# Shaping an antibody interface on a Chitinophaga DUF3006 protein

The site on this DUF3006 domain-containing protein from Chitinophaga poses a problem of mixed chemistry. Its strands set acidic side chains among hydrophobic ones, a neighbouring helix is rich in basic residues, and the chain ends in a loop-like tail. An antibody Fv has to accommodate all of these at once. Every structure and binding effect described here is inferred by computation, and none has been observed experimentally.

The target sequence is: MEQFTLDFDLDGKGYIVVVTPQTMPDGTIYNARLEDLDIRFLPAEDGSLLPVSTTGADPRLLNAIATRILERVNAKNRGKDMGSIP

The starting Fv is: VH: EVQLVESGGGVVQPGGSLRLSCAASGFLSRDNRVHWVRQAPGKGLEWVSVISGRGTVKYYADSVKGRFSISRDDSKNSLYLQMNSLRTEDTALYYCAKEAEFEDGGVRYPLEVMDVWGQGTTVTVSS VL: QSVLTQPPSASGTPGQRVTISCSGSSSNIGSSYVNWYQQLPGTAPKLLIYSNNNRPSGVPDRFSGSKSGTSASLAISGLQSEDEADYYCAALDNTMRWVFGGGTKLTVL

In silico complex, binder last:
């Protein structure tokens, strides 16, 4: 899976995050870049993503990114069929 | 279908300002990102700016950052590019373009590619 | 100067197969999906290929894309006179910027 982006609002503030997957033998690491932050998300055995290098980052923001990475990665279409809007 | 029509181009002197408009007709989701892309005469495509679907996040090419401002007005189904401190190198045909998306489980995701383009509006910066 | 490097021109005769290359770096093509746009003379760009090798509805299957490492390629088989156009590769880079190739003018002889 190649690089993708996330958009969301948290507490009235908007975010766009660039996510770069990095495939490793024991799981995929997700590198997330925001304007002010670079965050690495490591896979856990329970299927969640654990942030590292998080000094100063809001835990709610970290959870929002992790959740949306998993939703995007687990999407069944994965962009093979562009959504034609009726 | 979505159709995009740009307007507001013209001839200005260096240091001048212009405001471009992009009117959308047809269905445009609030979650669609919209871009501005320009093409100088006889040259290739250059990305200029993007605005998020809700209009809260904006990104700019380094060549225009601090001089250009992108905005959207969902009530008018329109987008704008305010261009200030114009330079001769800003001379180009300016397109607005909708970012493509895909759907899974009722959720729409961006594809980071432009699938619908307008025909462009011409900006000439000349003394 | 474009961020992605394409040959400035390419040519072929009707029925032939032509390829157009696109060279980038680890910060763009190496980590991102590659898209291709077709621009017919005097018209706006049109999406031709997305996500390396997918065709939008209405694009003939004689157009195909591929990616390897930091390079991508557009192939056109069964070349037709209406394929005469400029072709651009594009990708999102790791800094939230969309980058384009310089374009390739395809001439059908």
């Amino acid at each position: 899976m190649e690089q993708f982006t996330l958009d969301f609002d948290l507490d009235g503030k908007g975010y766009i995050v660039v996510v770069t997957p990095q495939t490793m033998p024991d799981g995929t690491i997700y590198n997330a870049r925001l304007e002010d932050l670079d965050i690495r998300f490591l896979p856990a055995e329970d299927g969640s993503l654990l942030p590292v290098s998080t000094t100063g980052a809001d835990p709610r923001l970290l959870n929002a990114i992790a959740t949306r990475i998993l939703e995007r990665v687990n999407a069944k279409n994965r962009g093979k069929d562009m959504g034609s809007i009726p | 279908e979505v159709q995009l029509v740009e307007s507001g181009g013209g001839v200005v002197q260096p240091g001048g300002s212009l405001r471009l408009s992009c009117a959308a007709s047809g269905f445009l989701s609030r979650d669609n990102r919209v871009h501005w892309v320009r093409q100088a005469p006889g040259k290739g495509l250059e990305w200029v700016s993007v605005i998020s679907g809700r209009g809260t996040v904006k990104y700019y090419a380094d060549s225009v950052k601090g001089r250009f401002s992108i905005s959207r007005d969902d009530s008018k189904n329109s987008l704008y590019l305010q261009m200030n401190s114009l330079r001769t190198e800003d001379t180009a045909l300016y397109y607005c373009a909708k970012e493509a998306e895909f759907e899974d489980g009722g959720v729409r995701y961006p594809l980071e590619v432009m699938d619908v383009w307008g025909q462009g509006t011409t900006v000439t910066v000349s003394s | 100067q474009s961020v992605l490097t394409q040959p400035p021109s390419a040519s072929g005769t009707p029925g032939q197969r032509v390829t157009i290359s696109c060279s980038g770096s680890s910060s763009n093509i190496g980590s991102s999906y590659v898209n291709w746009y077709q621009q017919l003379p005097g018209t706006a760009p049109k999406l031709l290929i997305y996500s390396n090798n997918n065709r939008p509805s209405g694009v003939p299957d004689r157009f195909s894309g591929s990616k390897s490492g930091t390079s991508a390629s557009l192939a056109i088989s069964g070349l037709q006179s209406e394929d005469e156009a400029d072709y651009y590769c594009a990708a999102l880079d790791n800094t939230m910027r969309w980058v384009f190739g310089g374009g390739t003018k395809l001439t059908v002889l």

HC and LC denote the heavy and light chains, and numbering runs sequentially along each chain. Each candidate is built on, and compared with, the template, meaning the best design so far.

## HC CDR3 beside the helix and tail

The first candidate is HC L111H + LC Y50W. HC L111 has no persistent target contact, and the framework residue LC Y50 only grazes target D81 and M82. Predicted binding is reduced. Both new rings lie against target M82, but HC F102 leaves target A75 and LC N94 loses its backbone hydrogen bond to target R33. Extra bulk beside the tail may disturb contacts elsewhere.

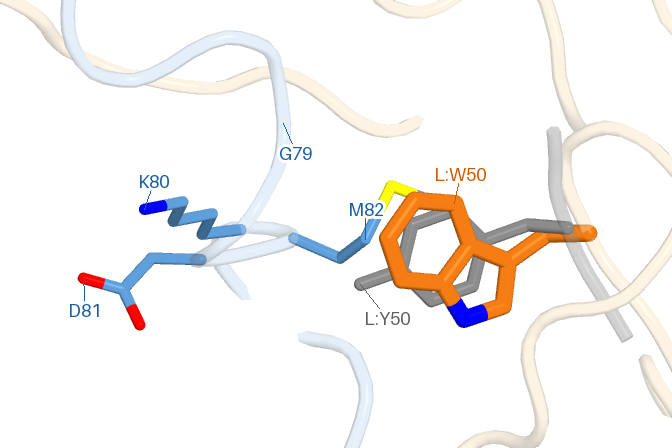
LC Y50W near target G79, K80, D81 and M82, with the old side chain in gray, the new one in orange and target residues in blue. Here and below, any dashes link polar atoms that lie close in one sampled model; the text goes by what most predictions agree on, which may be fewer bonds.

In HC F102M + LC S31T, the phenylalanine being replaced rests against target R72, A75 and G79, while the serine forms a backbone-to-backbone hydrogen bond with target Q3. This candidate is expected to be a weaker binder. LC T31 keeps that bond, but HC M102 touches target G83 instead of the helix, and LC Y50 picks up target S84 and I85. A flexible methionine probably covers the helix less well than a flat ring, although the threonine may also contribute.

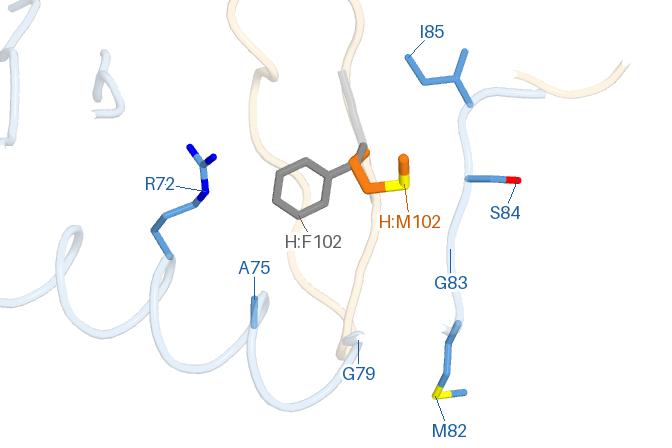
HC F102M with target R72, A75, G79 and tail residues M82 to I85.

HC D104L exchanges an aspartate lying against target A75 for a hydrophobic residue of similar size. The replacement is predicted to diminish binding. Leucine still touches target A75, HC F102 gains target M82, and LC Y50 bonds to the backbone of target I85. These contacts do not explain the decline.

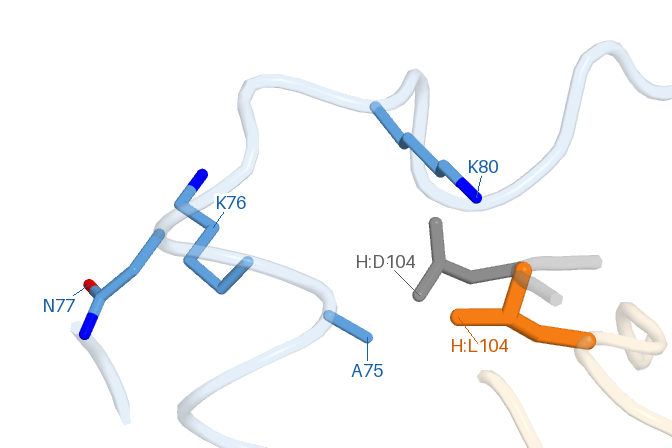
HC D104L beside target A75, K76, N77 and K80.

HC D104N + HC Y109L neutralizes the same aspartate and removes a ring that covers target R72 and A75. Predicted binding is sharply reduced, and the model cannot place the Fv reliably. With no contacts to interpret, loss of the aromatic surface, loss of the charge, or both could be responsible.

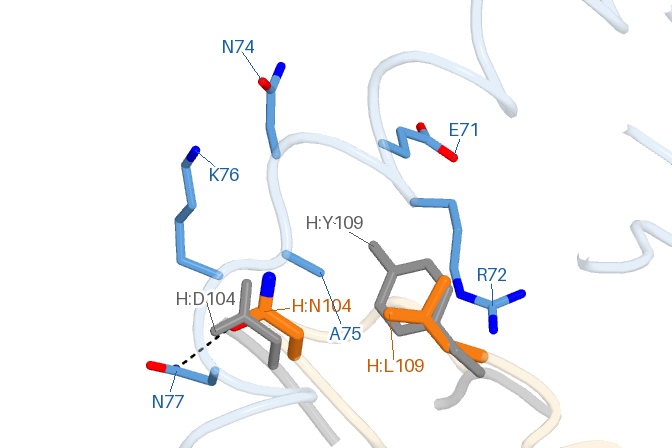
HC D104N + HC Y109L with target E71, R72 and N74 to N77.

HC D104Y + HC L111S enlarges the residue over target A75 and shortens the leucine that lacks a stable partner. A weaker binder is expected. The tyrosine touches target A75 and R78, and the serine just brushes target I85. As in the first candidate, the HC F102 contact with target A75 and the LC N94 bond to target R33 disappear. Both candidates replace HC L111, which hints that it supports the loop, though neither tests it alone.

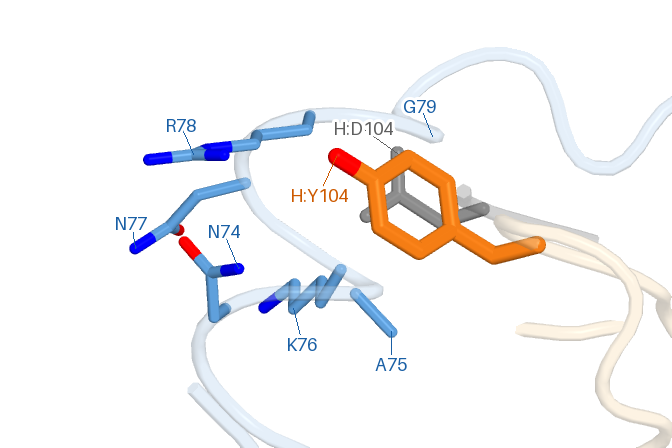
HC D104Y alongside target N74 to G79.

## The helix flank and the N-terminal segment

HC V107R puts a long, positively charged side chain in place of a valine with no lasting target contact. It is predicted to boost binding, and the candidate becomes the template. The arginine lies along target E71 and forms a salt bridge with it. Reaching this acidic spot on a largely basic helix plausibly helps, although nearby contacts also rearrange in the new model.

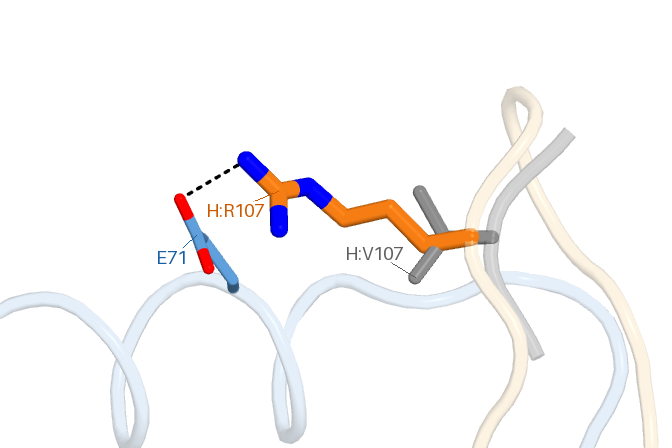
HC V107R and target E71.

In this template, HC L111 touches target M82, while LC Y33 contacts target E2 and R78, hydrogen bonding to the backbone of the former and also to the latter. HC L111P + LC Y33R replaces both. The pair is predicted to diminish binding severely, and no dependable arrangement of the complex emerges. Proline could distort HC CDR3, and arginine could be repelled by target R78, but the two effects cannot be separated.

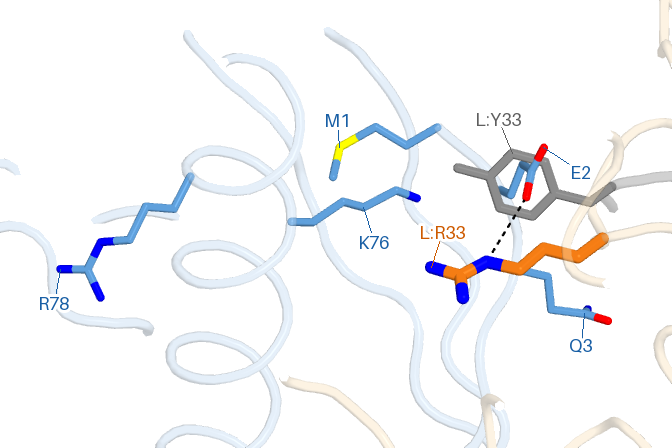
LC Y33R with target M1, E2, Q3, K76 and R78.

HC Y59G + LC Y50A removes two rings. HC Y59 rests on target I16, and LC Y50 now lies against target G79 and M82, bonding to their backbones. Predicted binding is reduced. The glycine has no consistent partner, the alanine touches target I85, and the Fv shifts. HC F102 and HC D104 find new partners, but HC Y109 leaves target A75 and LC Y33 loses its bond to target E2. The rings probably help seat the Fv.

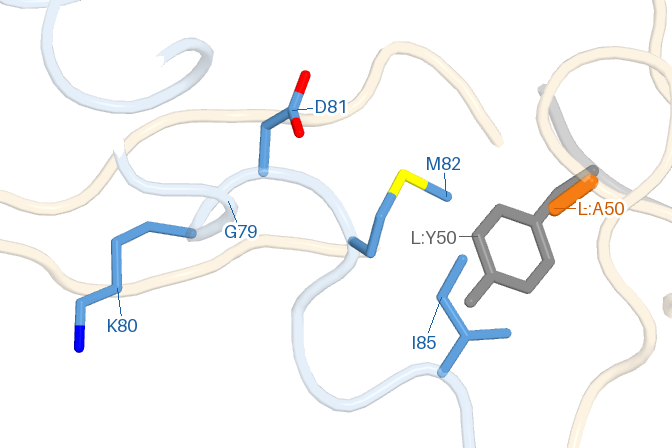
LC Y50A with target G79 to M82 and I85.

HC E112W + LC Y33N alters a glutamate that lies against target F4 and T5 and hydrogen bonds to both the backbone and side chain of T5, along with the tyrosine spanning target E2 and R78. This candidate is expected to be a much weaker binder. The Fv adopts a different pose, with the tryptophan at target S48, L50 and N63 and the asparagine bonded to the backbone of target P51. Tryptophan cannot reproduce a carboxylate's hydrogen bonds, so the pair probably removes anchors that define the original site.

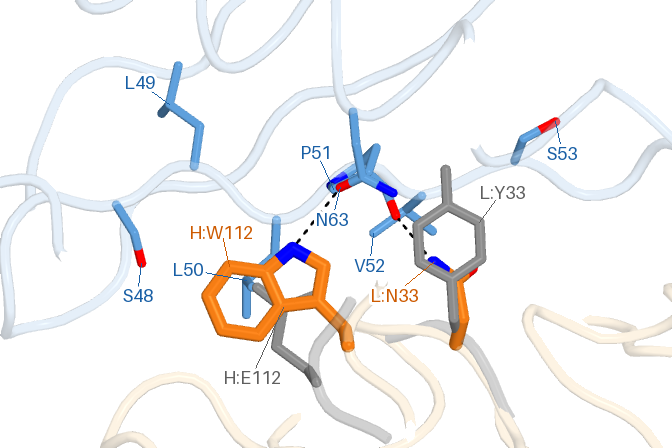
HC E112W + LC Y33N near target S48 to S53 and N63, with the old binder laid onto the new pose.

## The strand face and the helix contacts

HC Y59F + LC L92M removes the hydroxyl from the ring on target I16 and replaces a leucine whose backbone bonds to target Q3. Predicted binding is improved, and both replacements join HC V107R in the template. Phenylalanine keeps the contact with target I16, methionine lies across target Q3 and T5, and HC R54 settles more closely against target D9. A nonpolar ring and a longer, pliable side chain may fit the strand face better, though neither can be credited individually.

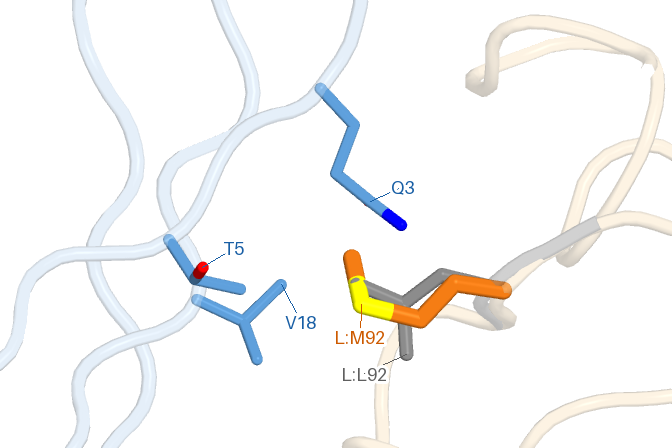
LC L92M with target Q3, T5 and V18.

HC R54H + HC R107Q replaces two arginines that form salt bridges, with target D9 and E71 respectively. Predicted binding is essentially unchanged, and the template is retained. Histidine still touches target D9, while glutamine has no regular partner. HC D104 trades target K76 for a salt bridge with target R78, and new contacts form with the tail. These may compensate, or the exposed arginine bridges may be worth little here. Either way, the bridge to target E71 appears dispensable in this setting.

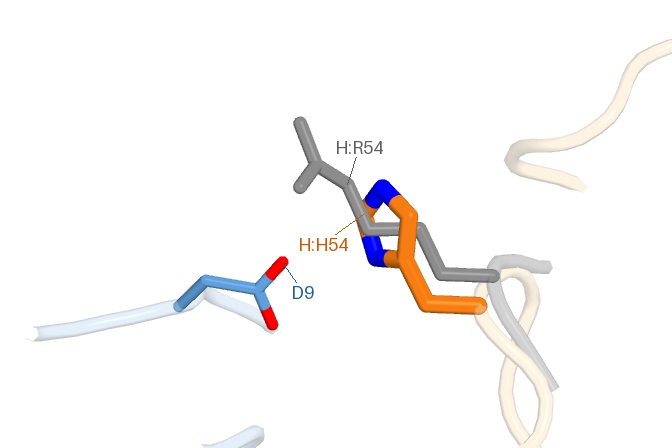
HC R54H and target D9.

HC Y109F + LC S51N changes the tyrosine over target R72 and A75 and a serine without a steady contact. The candidate is expected to bind about as well as the template and is not carried forward. Phenylalanine meets target L6, E71 and R72, asparagine only skims target D81, and HC D104 again moves from target K76 to R78. The ring at HC 109 seems to serve without its hydroxyl.

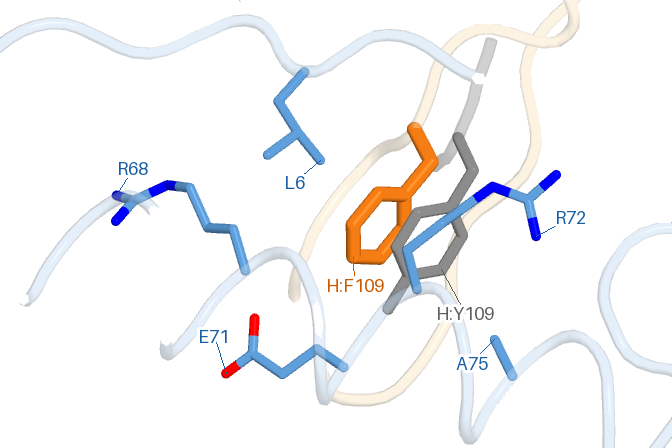
HC Y109F among target L6, R68, E71, R72 and A75.

## Polar contacts along the helix, strand and tail

HC D104Y is now tested alone, in a template where the aspartate touches target A75 and K76 and bonds to the K76 backbone. Predicted binding is greatly reduced. Tyrosine lies against target A75 and R78 without that bond. HC A100 and HC L111 gain target I85, but contacts with target D9, N77 and M82 are lost. In this orientation, the ring apparently unsettles the interface without supplying a new polar anchor.

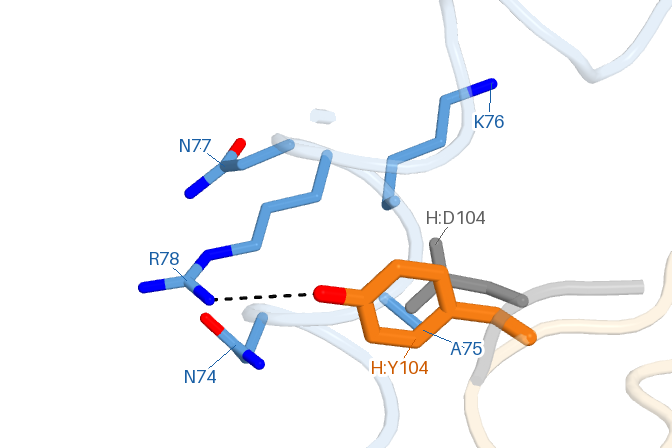
HC D104Y against target N74 to R78.

HC R33W + LC S32N changes an arginine that hydrogen bonds to target T5 and pairs with target D7, plus a serine bonded to target Q3. A far weaker binder is expected, and its placement on the target is uncertain. Tryptophan cannot form the salt bridge and may crowd the strand, though the asparagine could share responsibility.

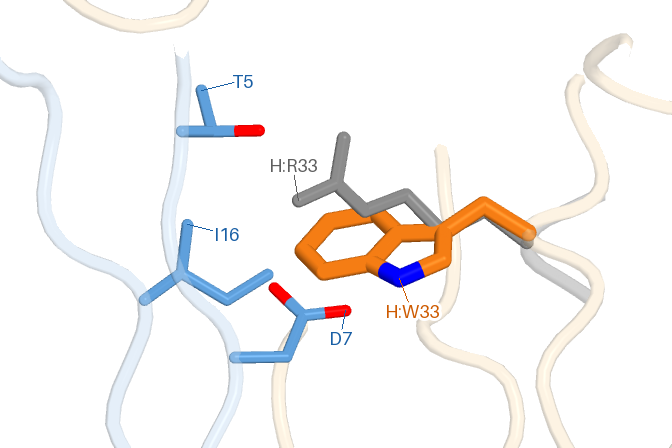
HC R33W near target T5, D7 and I16, with the variant laid onto the earlier design's pose.

HC D104Y + LC N54K replaces the aspartate at target A75 and K76 together with an asparagine bonded to the backbone of target G79. The combination is predicted to boost binding and becomes the template. The lysine forms a salt bridge and a hydrogen bond to the backbone at target D81. The tyrosine now lies against target E71, N74, A75 and K80 and hydrogen bonds to N74. HC Y109 trades target A75 for L6, while HC R107 comes close to the like-charged target R68.

Because HC D104Y alone fares much worse on the same template, LC N54K makes the difference between those two candidates, perhaps by holding the tail so that the ring can settle along the helix. The lysine is never tested alone, so whether it needs the tyrosine is unknown.

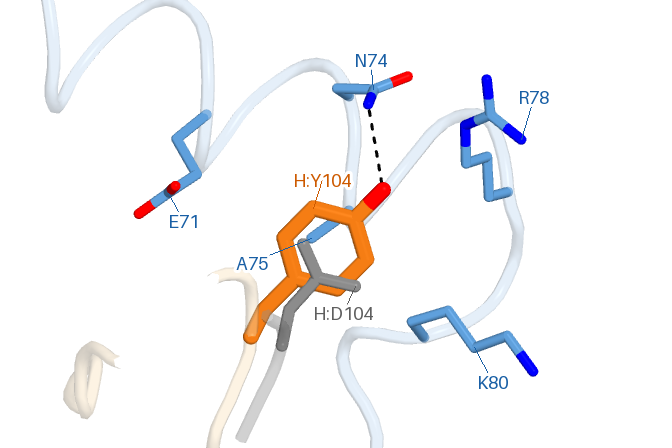
HC D104Y with target E71, N74, A75, R78 and K80, with the old binder laid onto the new pose.

## What the site asks of a binder

The best design carries HC Y59F + HC D104Y + HC V107R + LC N54K + LC L92M. It has a confidently modelled interface and is expected to be a much stronger binder than the starting Fv.

Its sequence is: VH: EVQLVESGGGVVQPGGSLRLSCAASGFLSRDNRVHWVRQAPGKGLEWVSVISGRGTVKFYADSVKGRFSISRDDSKNSLYLQMNSLRTEDTALYYCAKEAEFEYGGRRYPLEVMDVWGQGTTVTVSS VL: QSVLTQPPSASGTPGQRVTISCSGSSSNIGSSYVNWYQQLPGTAPKLLIYSNNKRPSGVPDRFSGSKSGTSASLAISGLQSEDEADYYCAAMDNTMRWVFGGGTKLTVL

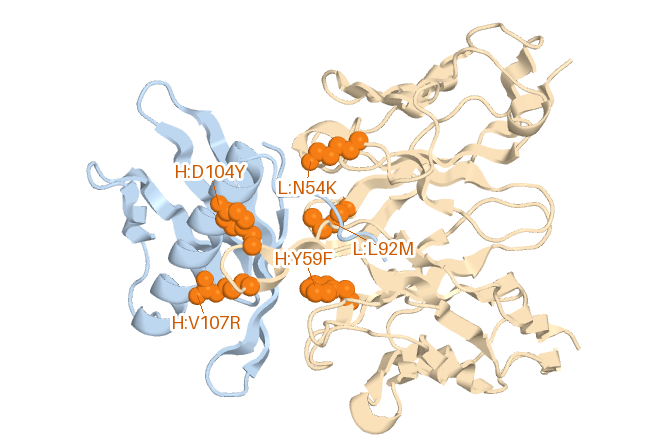
The whole final complex, with the target in pale blue, the binder in pale orange and side chains that differ from the start as orange spheres.

Along the target's N-terminal segment, the predictions favor keeping the polar network: arginine at HC 33 for target T5 and D7, glutamate at HC 112 for target T5, serine at LC 32 for target Q3, and tyrosine at LC 33 beside target E2. The evidence for each comes from paired replacements. Nonpolar side chains suit the adjoining strand face, with HC V57 and HC F59 at target I16, LC M92 across target Q3 and T5, and LC M96 over target T5, I16 and V18.

On the helix, the predictions favor aromatic rings at HC 102 and HC 109 around target R72, and arginine over valine at HC 107 near target E71, although that salt bridge is not essential. Tyrosine at HC 104 is favored only alongside lysine at LC 54, which engages target D81; otherwise aspartate is the safer choice. The predictions argue against tryptophan in the polar network, stripping the rings from HC 59 and LC 50, and replacing HC L111. Extra tail contacts are a poor guide by themselves, since several candidates gain them while predicted binding falls.